# Substitutions in an antibody Fv directed at a Kineococcus N-acetyltransferase

The starting design was an antibody Fv modelled against an N-acetyltransferase from Kineococcus. Binder residues are marked HC (heavy chain) or LC (light chain) and numbered sequentially along each chain; unmarked residues belong to the target.

Target: MSTADDLVVTHDEQAHRWEGRLDGEVVALADYVPRGSSIAMVHTEVDPRHENQGLATKVVDAALADVRARGLKVVPACSFVRLHVRRHAEEYADIL

Starting design: VH: QVQLVQSGAEVKKPGASVKVSCKASGYTFTELDINWVRQAPGQGLEWMGWIWPELGFTDYAQKVQGRVTMTADTSTSTAYMDLRSLRSDDTAVYYCAREYDYGESTMFDVWGQGTTVTVSS VL: DIVMTQTPLSLSVTPGQPASISCKSSQSLYLRDHRYALYWYLQKPGQPPQLLIYEASNRFSGVPDRFSGSGSGTDFTLKISRVEAEDVGIYYCMQNGYSPYTFGQGTKVEIK

In silico complex, binder last:
């Protein structure tokens, strides 16, 4: 049985999103809009069949790590990402 | 008691600028974002953007991008919205609202009283 | 941008009768864990908006229990079980699941 620890997060550059998969099925996503050297994270969503597994946080953590690795800045535009970044502000200061 | 108190009404000519203030009290100003929402006469509500007061980070609605600057002065617990190159269709009541986080969600729980900005020749 | 469509745009209600307002979004507002990024505000005459319902169905502190919210996905409803004179004003749905945040066009509720 797949668990949150099995989540595979990939970046779909054409669709402007990170997708989290369990057993090959997309179960969580984080959408963005490119803004030059920044990206704006505008929406986060989890499949209702995968409740209470922290998948939104896992996708966002992977996305923010990818933003850092690419040398980009993030605008935490949607409410979920903004709340997440605020609660971890010291951790993400380098990409804000 | 949490309050947001805004500056008074403004009358401006096209091409001018207006700066609206929003003074917060009753909570730690740096902990929560301030959003700005406007309402043209007889019209609905239009979101303009937010500011994170502690760090000064902002995001603006596309319609006002390039003409708006939102700032915060943490020493006076006051947020500001500066709208430049005013047009007649910027005539509106401008509200500030606190974006309160409640569990894992946010909501506009406290609003300022509104500031009427009239742009007329 | 997410379009929020309210119906009806105007209601005239006999005091003590129920009222129902629909809000439809152009995209699902489901986020996670039974949470919906849908909010209801009331703007009474001459006042700023005030929060009534958060996350589709939760009454904000101090809001009377005659107000209730329901819905899922793209379809949401605000109900007032017995309209009182103090309920007059314009009701807005709003979403914050997508940036930019967007409001419905408003529903004016009047007493006849």
């Amino acid at each position: 049985m797949s668990t949150a620890d099995d989540l595979v997060v990939t970046h779909d550059e054409q669709a402007h999103r990170w997708e989290g998969r369990l057993d090959g099925e997309v179960v969580a996503l984080a959408d963005y809009v490119p803004r030059g050297s920044s990206i704006a994270m505008v929406h986060t969503e989890v499949d209702p069949r995968h409740e209470n597994q922290g998948l939104a946080t896992k996708v966002v953590d992977a996305a923010l790590a990818d933003v850092r690795a690419r040398g980009l800045k993030v605008v935490p535009a949607c409410s979920f990402v903004r709340l997440h970044v605020r609660r971890h502000a010291e951790e993400y200061a380098d990409i804000l | 008691q949490v309050q947001l108190v805004q500056s008074g009404a403004e009358v401006k000519k096209p091409g001018a600028s207006v700066k609206v203030s929003c003074k917060a009290s009753g909570y730690t100003f740096t902990e929560l974002d301030i959003n700005w929402v406007r309402q043209a006469p007889g019209q609905g509500l239009e979101w303009m953007g937010w500011i994170w007061p502690e760090l000064g980070f902002t995001d603006y609605a596309q319609k006002v991008q390039g003409r708006v600057t939102m700032t915060a002065d943490t020493s006076t617990s006051t947020a500001y919205m500066d709208l430049r190159s005013l047009r007649s269709d910027d005539t509106a009541v401008y509200y500030c609202a606190r974006e309160y986080d409640y569990g894992e969600s946010t909501m506009f729980d406290v609003w300022g009283q509104g500031t009427t900005v009239t742009v007329s020749s | 941008d997410i379009v929020m469509t309210q119906t009806p745009l105007s209601l005239s209600v006999t005091p003590g009768q129920p009222a129902s307002i629909s809000c439809k979004s152009s995209q699902s507002l489901y986020l996670r864990d039974h949470r919906y990024a849908l909010y209801w505000y009331l703007q009474k005459p001459g006042q700023p908006p005030q929060l009534l319902i958060y996350e589709a169905s939760n009454r904000f502190s101090g809001v009377p229990d005659r107000f209730s919210g329901s819905g899922s996905g793209t379809d949401f409803t605000l109900k007032i079980s017995r309209v009182e004179a103090e309920d007059v004003g314009i009701y807005y749905c709003m979403q914050n699941g997508y940036s930019p945040y967007t409001f419905g066009q408003g529903t004016k509720v009047e007493i006849k």

The HC faced an arginine-rich helical surface. HC D33 formed salt bridges with R82 and R86, HC E99 with R82, and HC D101 with R87, while HC W50 and HC W52 packed alongside. The LC lay against the strand from V42 to V46 and the following loop, often hydrogen bonding through its backbone. All structures and binding changes came from a model's predictions of the interface, not from measurement.

## 1. HC position 57

The substitution was F to I at HC position 57, where the ring rested on L96. Predicted affinity increased, and this variant became the template for further substitutions. Isoleucine still touched L96, so a smaller, branched side chain may have fitted that leucine better.

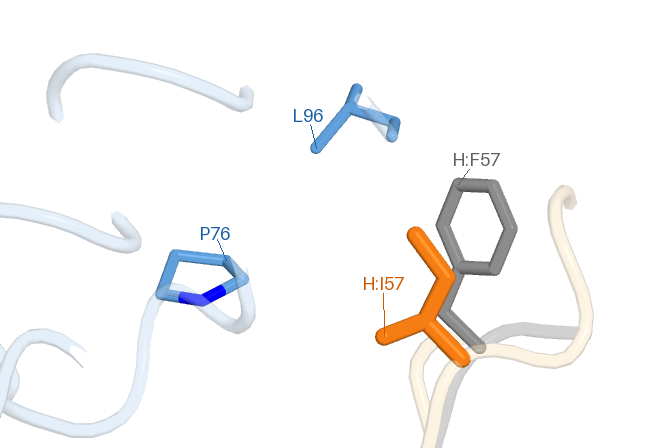
HC F57 (old side chain, gray) to I (new, orange), with target P76 and L96 (blue). Throughout, dashed lines are the polar contacts of just the one model drawn; the text follows the consensus of the predictions, so the two can differ.

## 2. LC positions 32, 34 and 97

This LC variant combined R to F at position 32, H to N at position 34 and G to Y at position 97. The arginine had packed against V46 and F80, the histidine had hydrogen bonded to E51, and the glycine backbone to H43. The result was a large predicted loss.

LC F32 added contact with A56, LC N34 only grazed E51, and LC Y97 bonded to H43. Backbone hydrogen bonds from LC L31 to V46 and LC N96 to S79 disappeared, suggesting displaced loops, although no single substitution could be blamed.

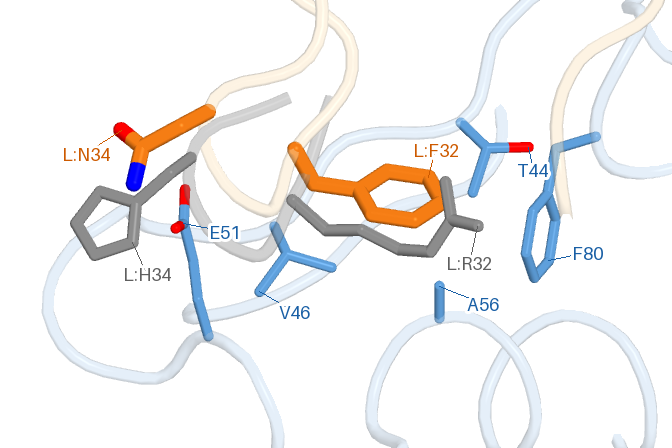
LC R32 to F and LC H34 to N, with target V46, E51, A56 and F80.

## 3. LC position 97

G to R at LC position 97 altered only the glycine whose backbone bonded to H43. The predicted effect was strongly negative. Arginine hydrogen bonded to T44, but LC Y30 left P48 and LC L31 lost its bond to V46. The added bulk probably pushed the neighboring loop away.

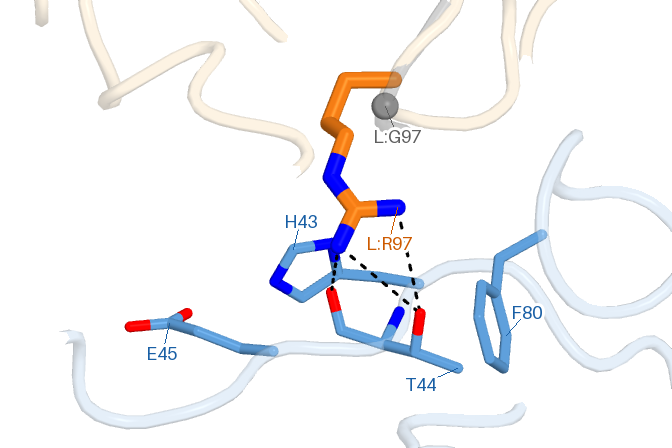
LC G97 to R, with target H43, T44, E45 and F80.

## 4. HC positions 33 and 103, LC position 30

The substitutions were D to R at HC position 33, G to Q at HC position 103 and Y to R at LC position 30. The aspartate had paired with R82 and R86, the glycine backbone had bonded to R87, and the tyrosine had touched P48. Predicted affinity decreased sharply. The binder could not be placed reliably. Repulsion between HC R33 and the target arginines was a plausible cause, but was not isolated.

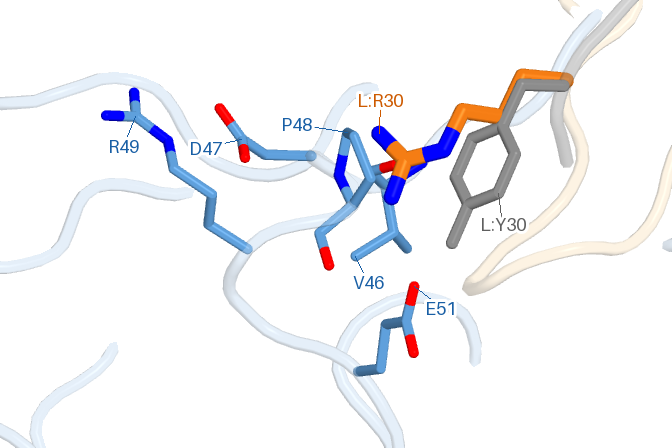
LC Y30 to R, overlaid on the template's pose, with target V46, D47, P48, R49 and E51.

## 5. LC position 97

G to M at LC position 97 put a flexible, uncharged side chain where the backbone had bonded to H43. A large predicted loss followed. Methionine lay against H43, while LC L31 lost its bond to V46 and LC R32 left V46 and F80. Size therefore seemed more important here than charge.

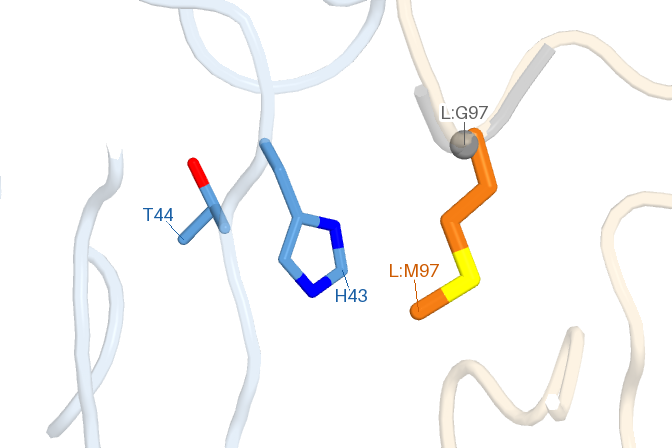
LC G97 to M, with target H43 and T44.

## 6. HC position 104

E to D at HC position 104 shortened a side chain that brushed L83 and R87. Predicted affinity was essentially unchanged, and the template was kept. Aspartate formed a salt bridge with R87, perhaps adding little because HC D101 already paired with that arginine.

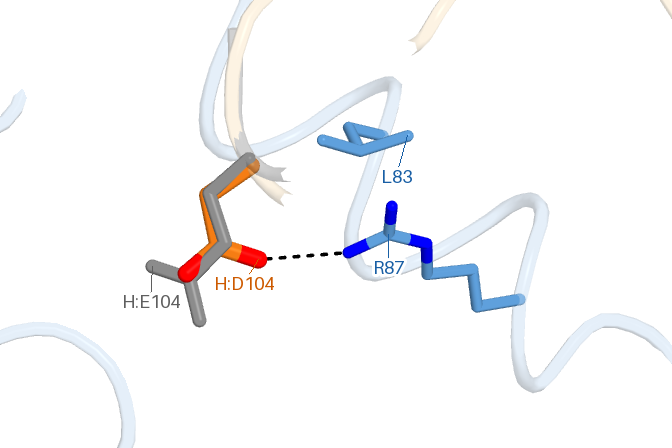
HC E104 to D, with target L83 and R87.

## 7. LC position 99

S to R at LC position 99 replaced a serine that sat against V42 and A77 and shared a backbone hydrogen bond with V42. The predicted effect was negative. Arginine still touched V42 but lost the bond, and its closeness to R35 probably caused repulsion. The salt bridge from HC D101 to R87 also disappeared.

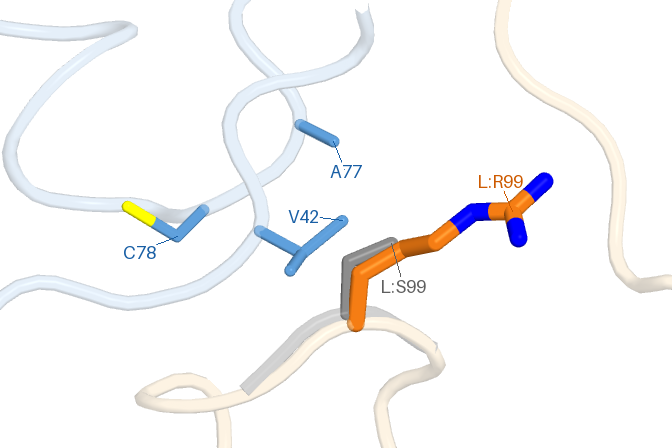
LC S99 to R, with target V42, A77 and C78.

## 8. LC position 31

The substitution was L to F at LC position 31, which bonded to V46 backbone to backbone. The predicted effect was neutral, and leucine stayed. Phenylalanine preserved the bond, suggesting that the main chain made the useful contact.

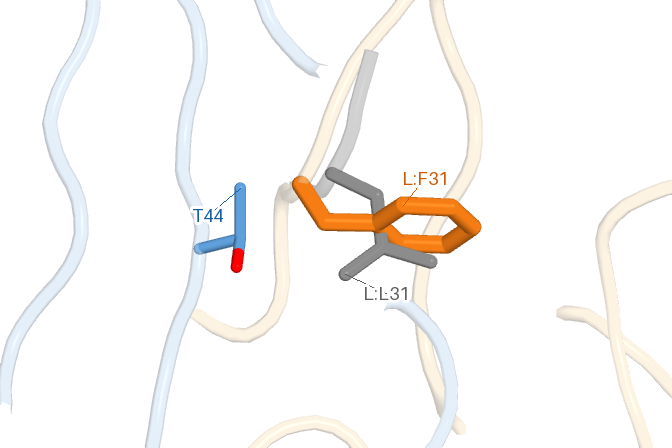
LC L31 to F, with target T44.

## 9. HC position 105

S to G at HC position 105 removed a side chain with no consistent target contact. This gave a predicted gain and entered the template. Glycine lightly touched L83, and HC D33 gained packing against R86. A smaller, more flexible residue may have let the HC settle against the helix.

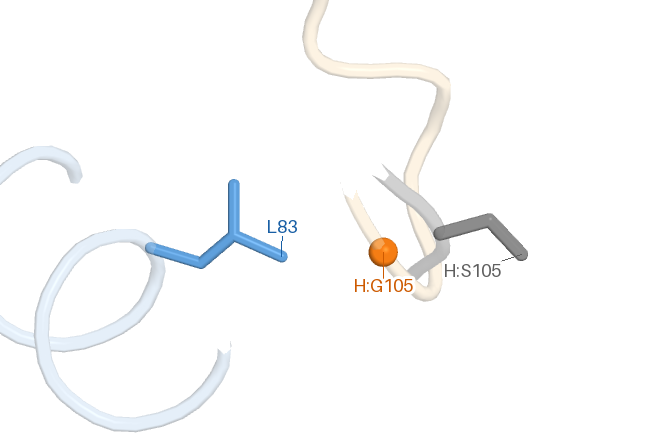
HC S105 to G, with target L83.

## 10. HC position 105

G to I at HC position 105 introduced a branched side chain where glycine grazed L83. Predicted affinity decreased. Isoleucine found no lasting contact, and HC D33 lost its packing against R86, consistent with a position that benefited from flexibility rather than hydrophobic bulk.

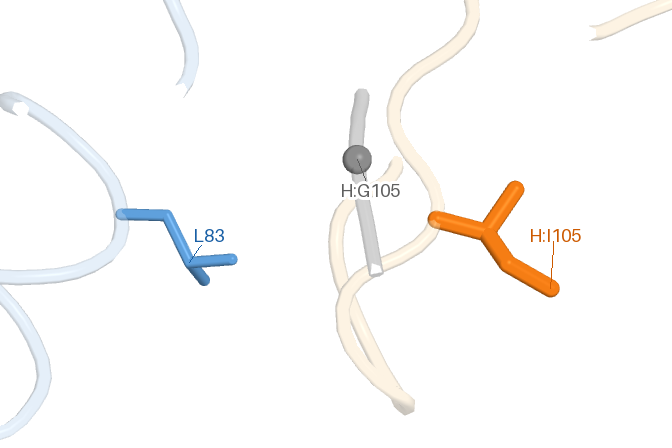
HC G105 to I, with target L83.

## 11. LC position 30

Y to F at LC position 30 removed the hydroxyl from a ring resting on P48. Predicted affinity held about level, and the template retained tyrosine. Phenylalanine also lay on P48, so the ring appeared sufficient.

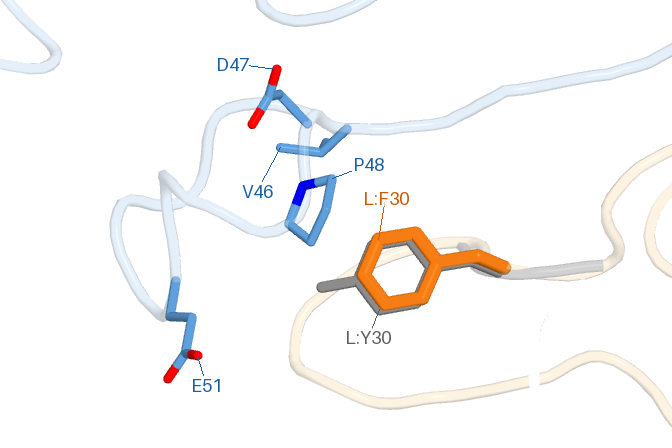
LC Y30 to F, with target V46, D47, P48 and E51.

## 12. HC position 33

D to K at HC position 33 reversed the charge paired with R82 and R86. The predicted loss was large. No dependable binding arrangement emerged, probably because attraction to these arginines had become repulsion.

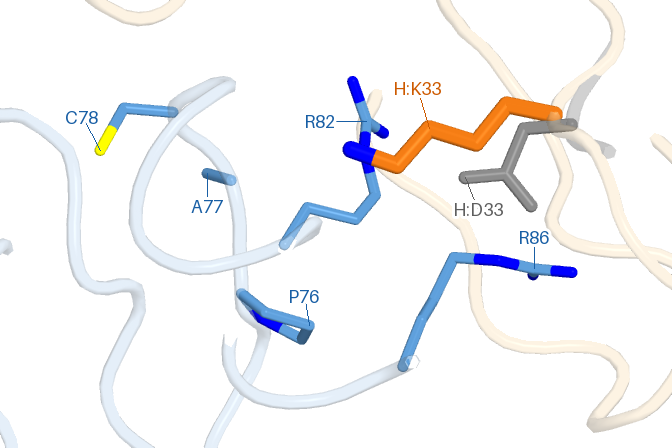
HC D33 to K, overlaid on the template's pose, with target P76, A77, C78, R82 and R86.

## 13. HC position 33

D to W at HC position 33 exchanged the same partner of R82 and R86 for a neutral aromatic residue. The predicted effect was negative. Tryptophan packed against these arginines and HC D101 gained a salt bridge to R86, but HC T30 lost its backbone bond to R86 and HC W52 left A89. Aromatic packing was apparently less damaging than a positive charge, yet could not replace the carboxylate.

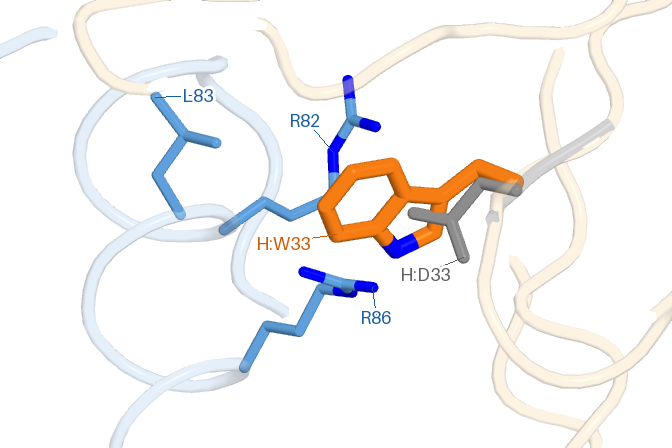
HC D33 to W, with target R82, L83 and R86.

## 14. HC position 99

E to Q at HC position 99 neutralized a salt-bridge partner of R82 while preserving its shape. Predicted affinity decreased steeply. Glutamine merely packed against R82, and losses spread to the HC D101 bridge with R87 and the packing of HC D33 on R86 and LC D33 on N52. The charge probably helped position the wider interface.

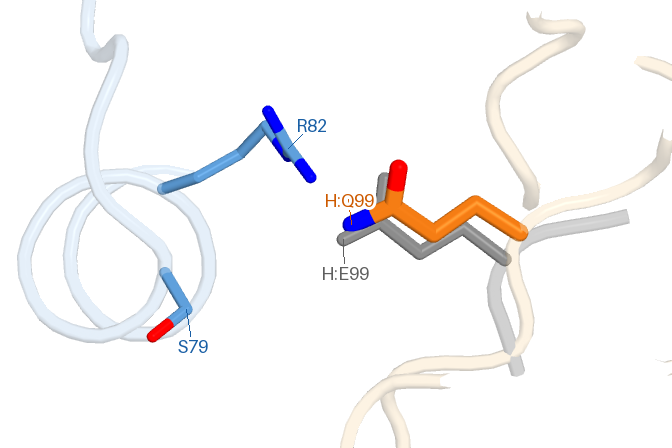
HC E99 to Q, with target S79 and R82.

## 15. HC position 31, LC positions 34 and 37

This variant combined E to D at HC position 31, H to N at LC position 34 and A to S at LC position 37. The glutamate backbone had bonded to R86, the histidine had bonded to E51, and the alanine had no regular target contact. The predicted effect was positive, and all three entered the template.

HC D31 kept the backbone bond, LC N34 scarcely reached E51, and LC S37 made no stable contact. These contacts did not explain the gain, and no substitution could be credited alone.

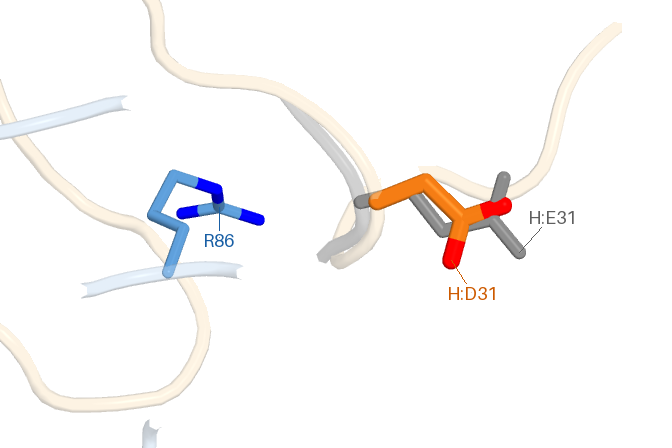
HC E31 to D, with target R86.

## 16. LC position 101

Y to T at LC position 101 shortened a residue that hydrogen bonded to R82. A predicted loss resulted. Threonine made no persistent contact, presumably because its hydroxyl could not reach as far, and LC N96 lost a hydrogen bond to S79.

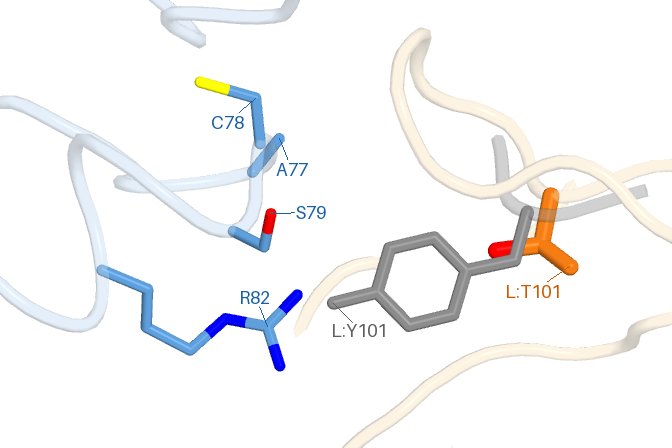
LC Y101 to T, with target A77, C78, S79 and R82.

## 17. HC position 31, LC positions 97 and 101

The substitutions were D to P at HC position 31, G to P at LC position 97 and Y to K at LC position 101. The old residues had hydrogen bonded to R86, H43 and R82, respectively. The predicted effect was severely negative.

HC P31 kept its backbone bond, but LC P97 only skimmed V42, H43, C78 and S79, and LC K101 did not engage R82. Other contacts shifted in both chains. A constrained backbone at LC position 97 and a positive charge near R82 could each have contributed.

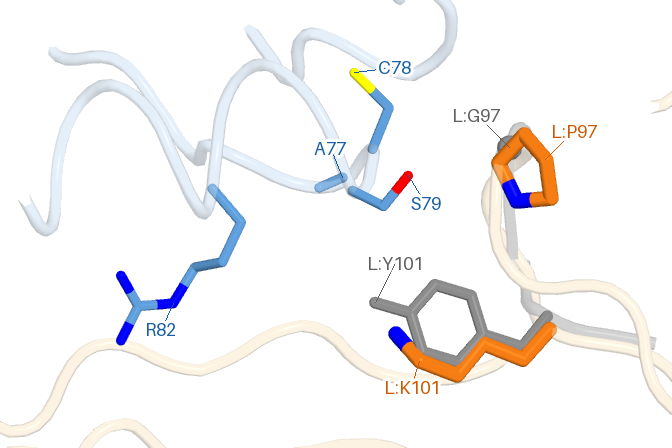
LC G97 to P and LC Y101 to K, with target A77, C78, S79 and R82.

## 18. HC positions 101 and 104, LC position 33

This variant carried D to Y at HC position 101, E to D at HC position 104 and D to L at LC position 33. Previously, HC D101 had paired with R87 and touched L83, HC E104 had brushed both, and LC D33 had bonded to the N52 backbone. Predicted affinity decreased greatly.

HC Y101 contacted L83 and R86, HC D104 made only glancing contacts, and LC L33 lay against E51 and N52. Neither HC residue formed a salt bridge with R87, and LC L31 lost its bond to V46. The new packing probably failed to offset the lost polar interactions, though individual effects were not separable.

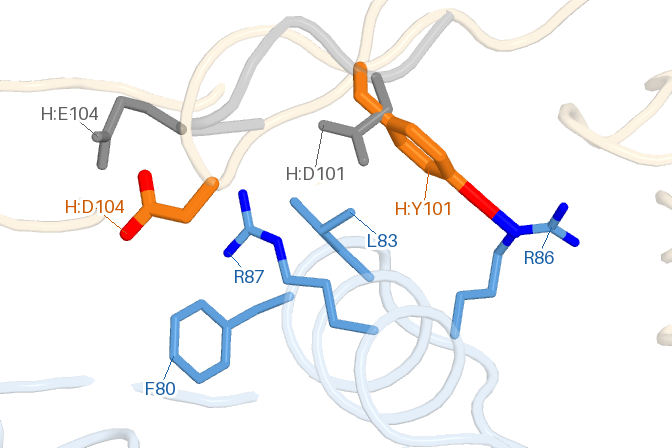
HC D101 to Y and HC E104 to D, with target F80, L83, R86 and R87.

## The resulting design and the target's preferences

Variant 15 was the best overall, with a large predicted gain over the start. It carried the new residues HC D31, HC I57, HC G105, LC N34 and LC S37.

Final design: VH: QVQLVQSGAEVKKPGASVKVSCKASGYTFTDLDINWVRQAPGQGLEWMGWIWPELGITDYAQKVQGRVTMTADTSTSTAYMDLRSLRSDDTAVYYCAREYDYGEGTMFDVWGQGTTVTVSS VL: DIVMTQTPLSLSVTPGQPASISCKSSQSLYLRDNRYSLYWYLQKPGQPPQLLIYEASNRFSGVPDRFSGSGSGTDFTLKISRVEAEDVGIYYCMQNGYSPYTFGQGTKVEIK

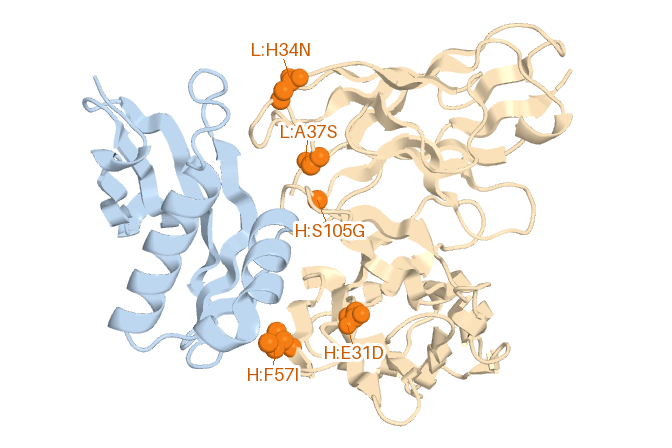
The whole final complex, with the target pale blue, the binder pale orange and side chains that differ from the start as orange spheres.

The predictions favor acidic side chains facing R82, R86 and R87, most clearly HC D33 and HC E99, with less direct support for HC D101. They also favor a tyrosine that reaches R82 from LC position 101, isoleucine against L96 at HC position 57, and glycine at HC position 105. HC W50 and HC W52 supplied packing and HC D59 paired with R35, although none was varied.

Along the target strand, the predictions favor close backbone contact, with glycine at LC position 97, serine at LC position 99 and an intact bond from LC position 31 to V46. Either tyrosine or phenylalanine suits LC position 30. They disfavor added bulk at LC position 97, positive charge near the target's arginines, and trading the central salt bridges for packing alone.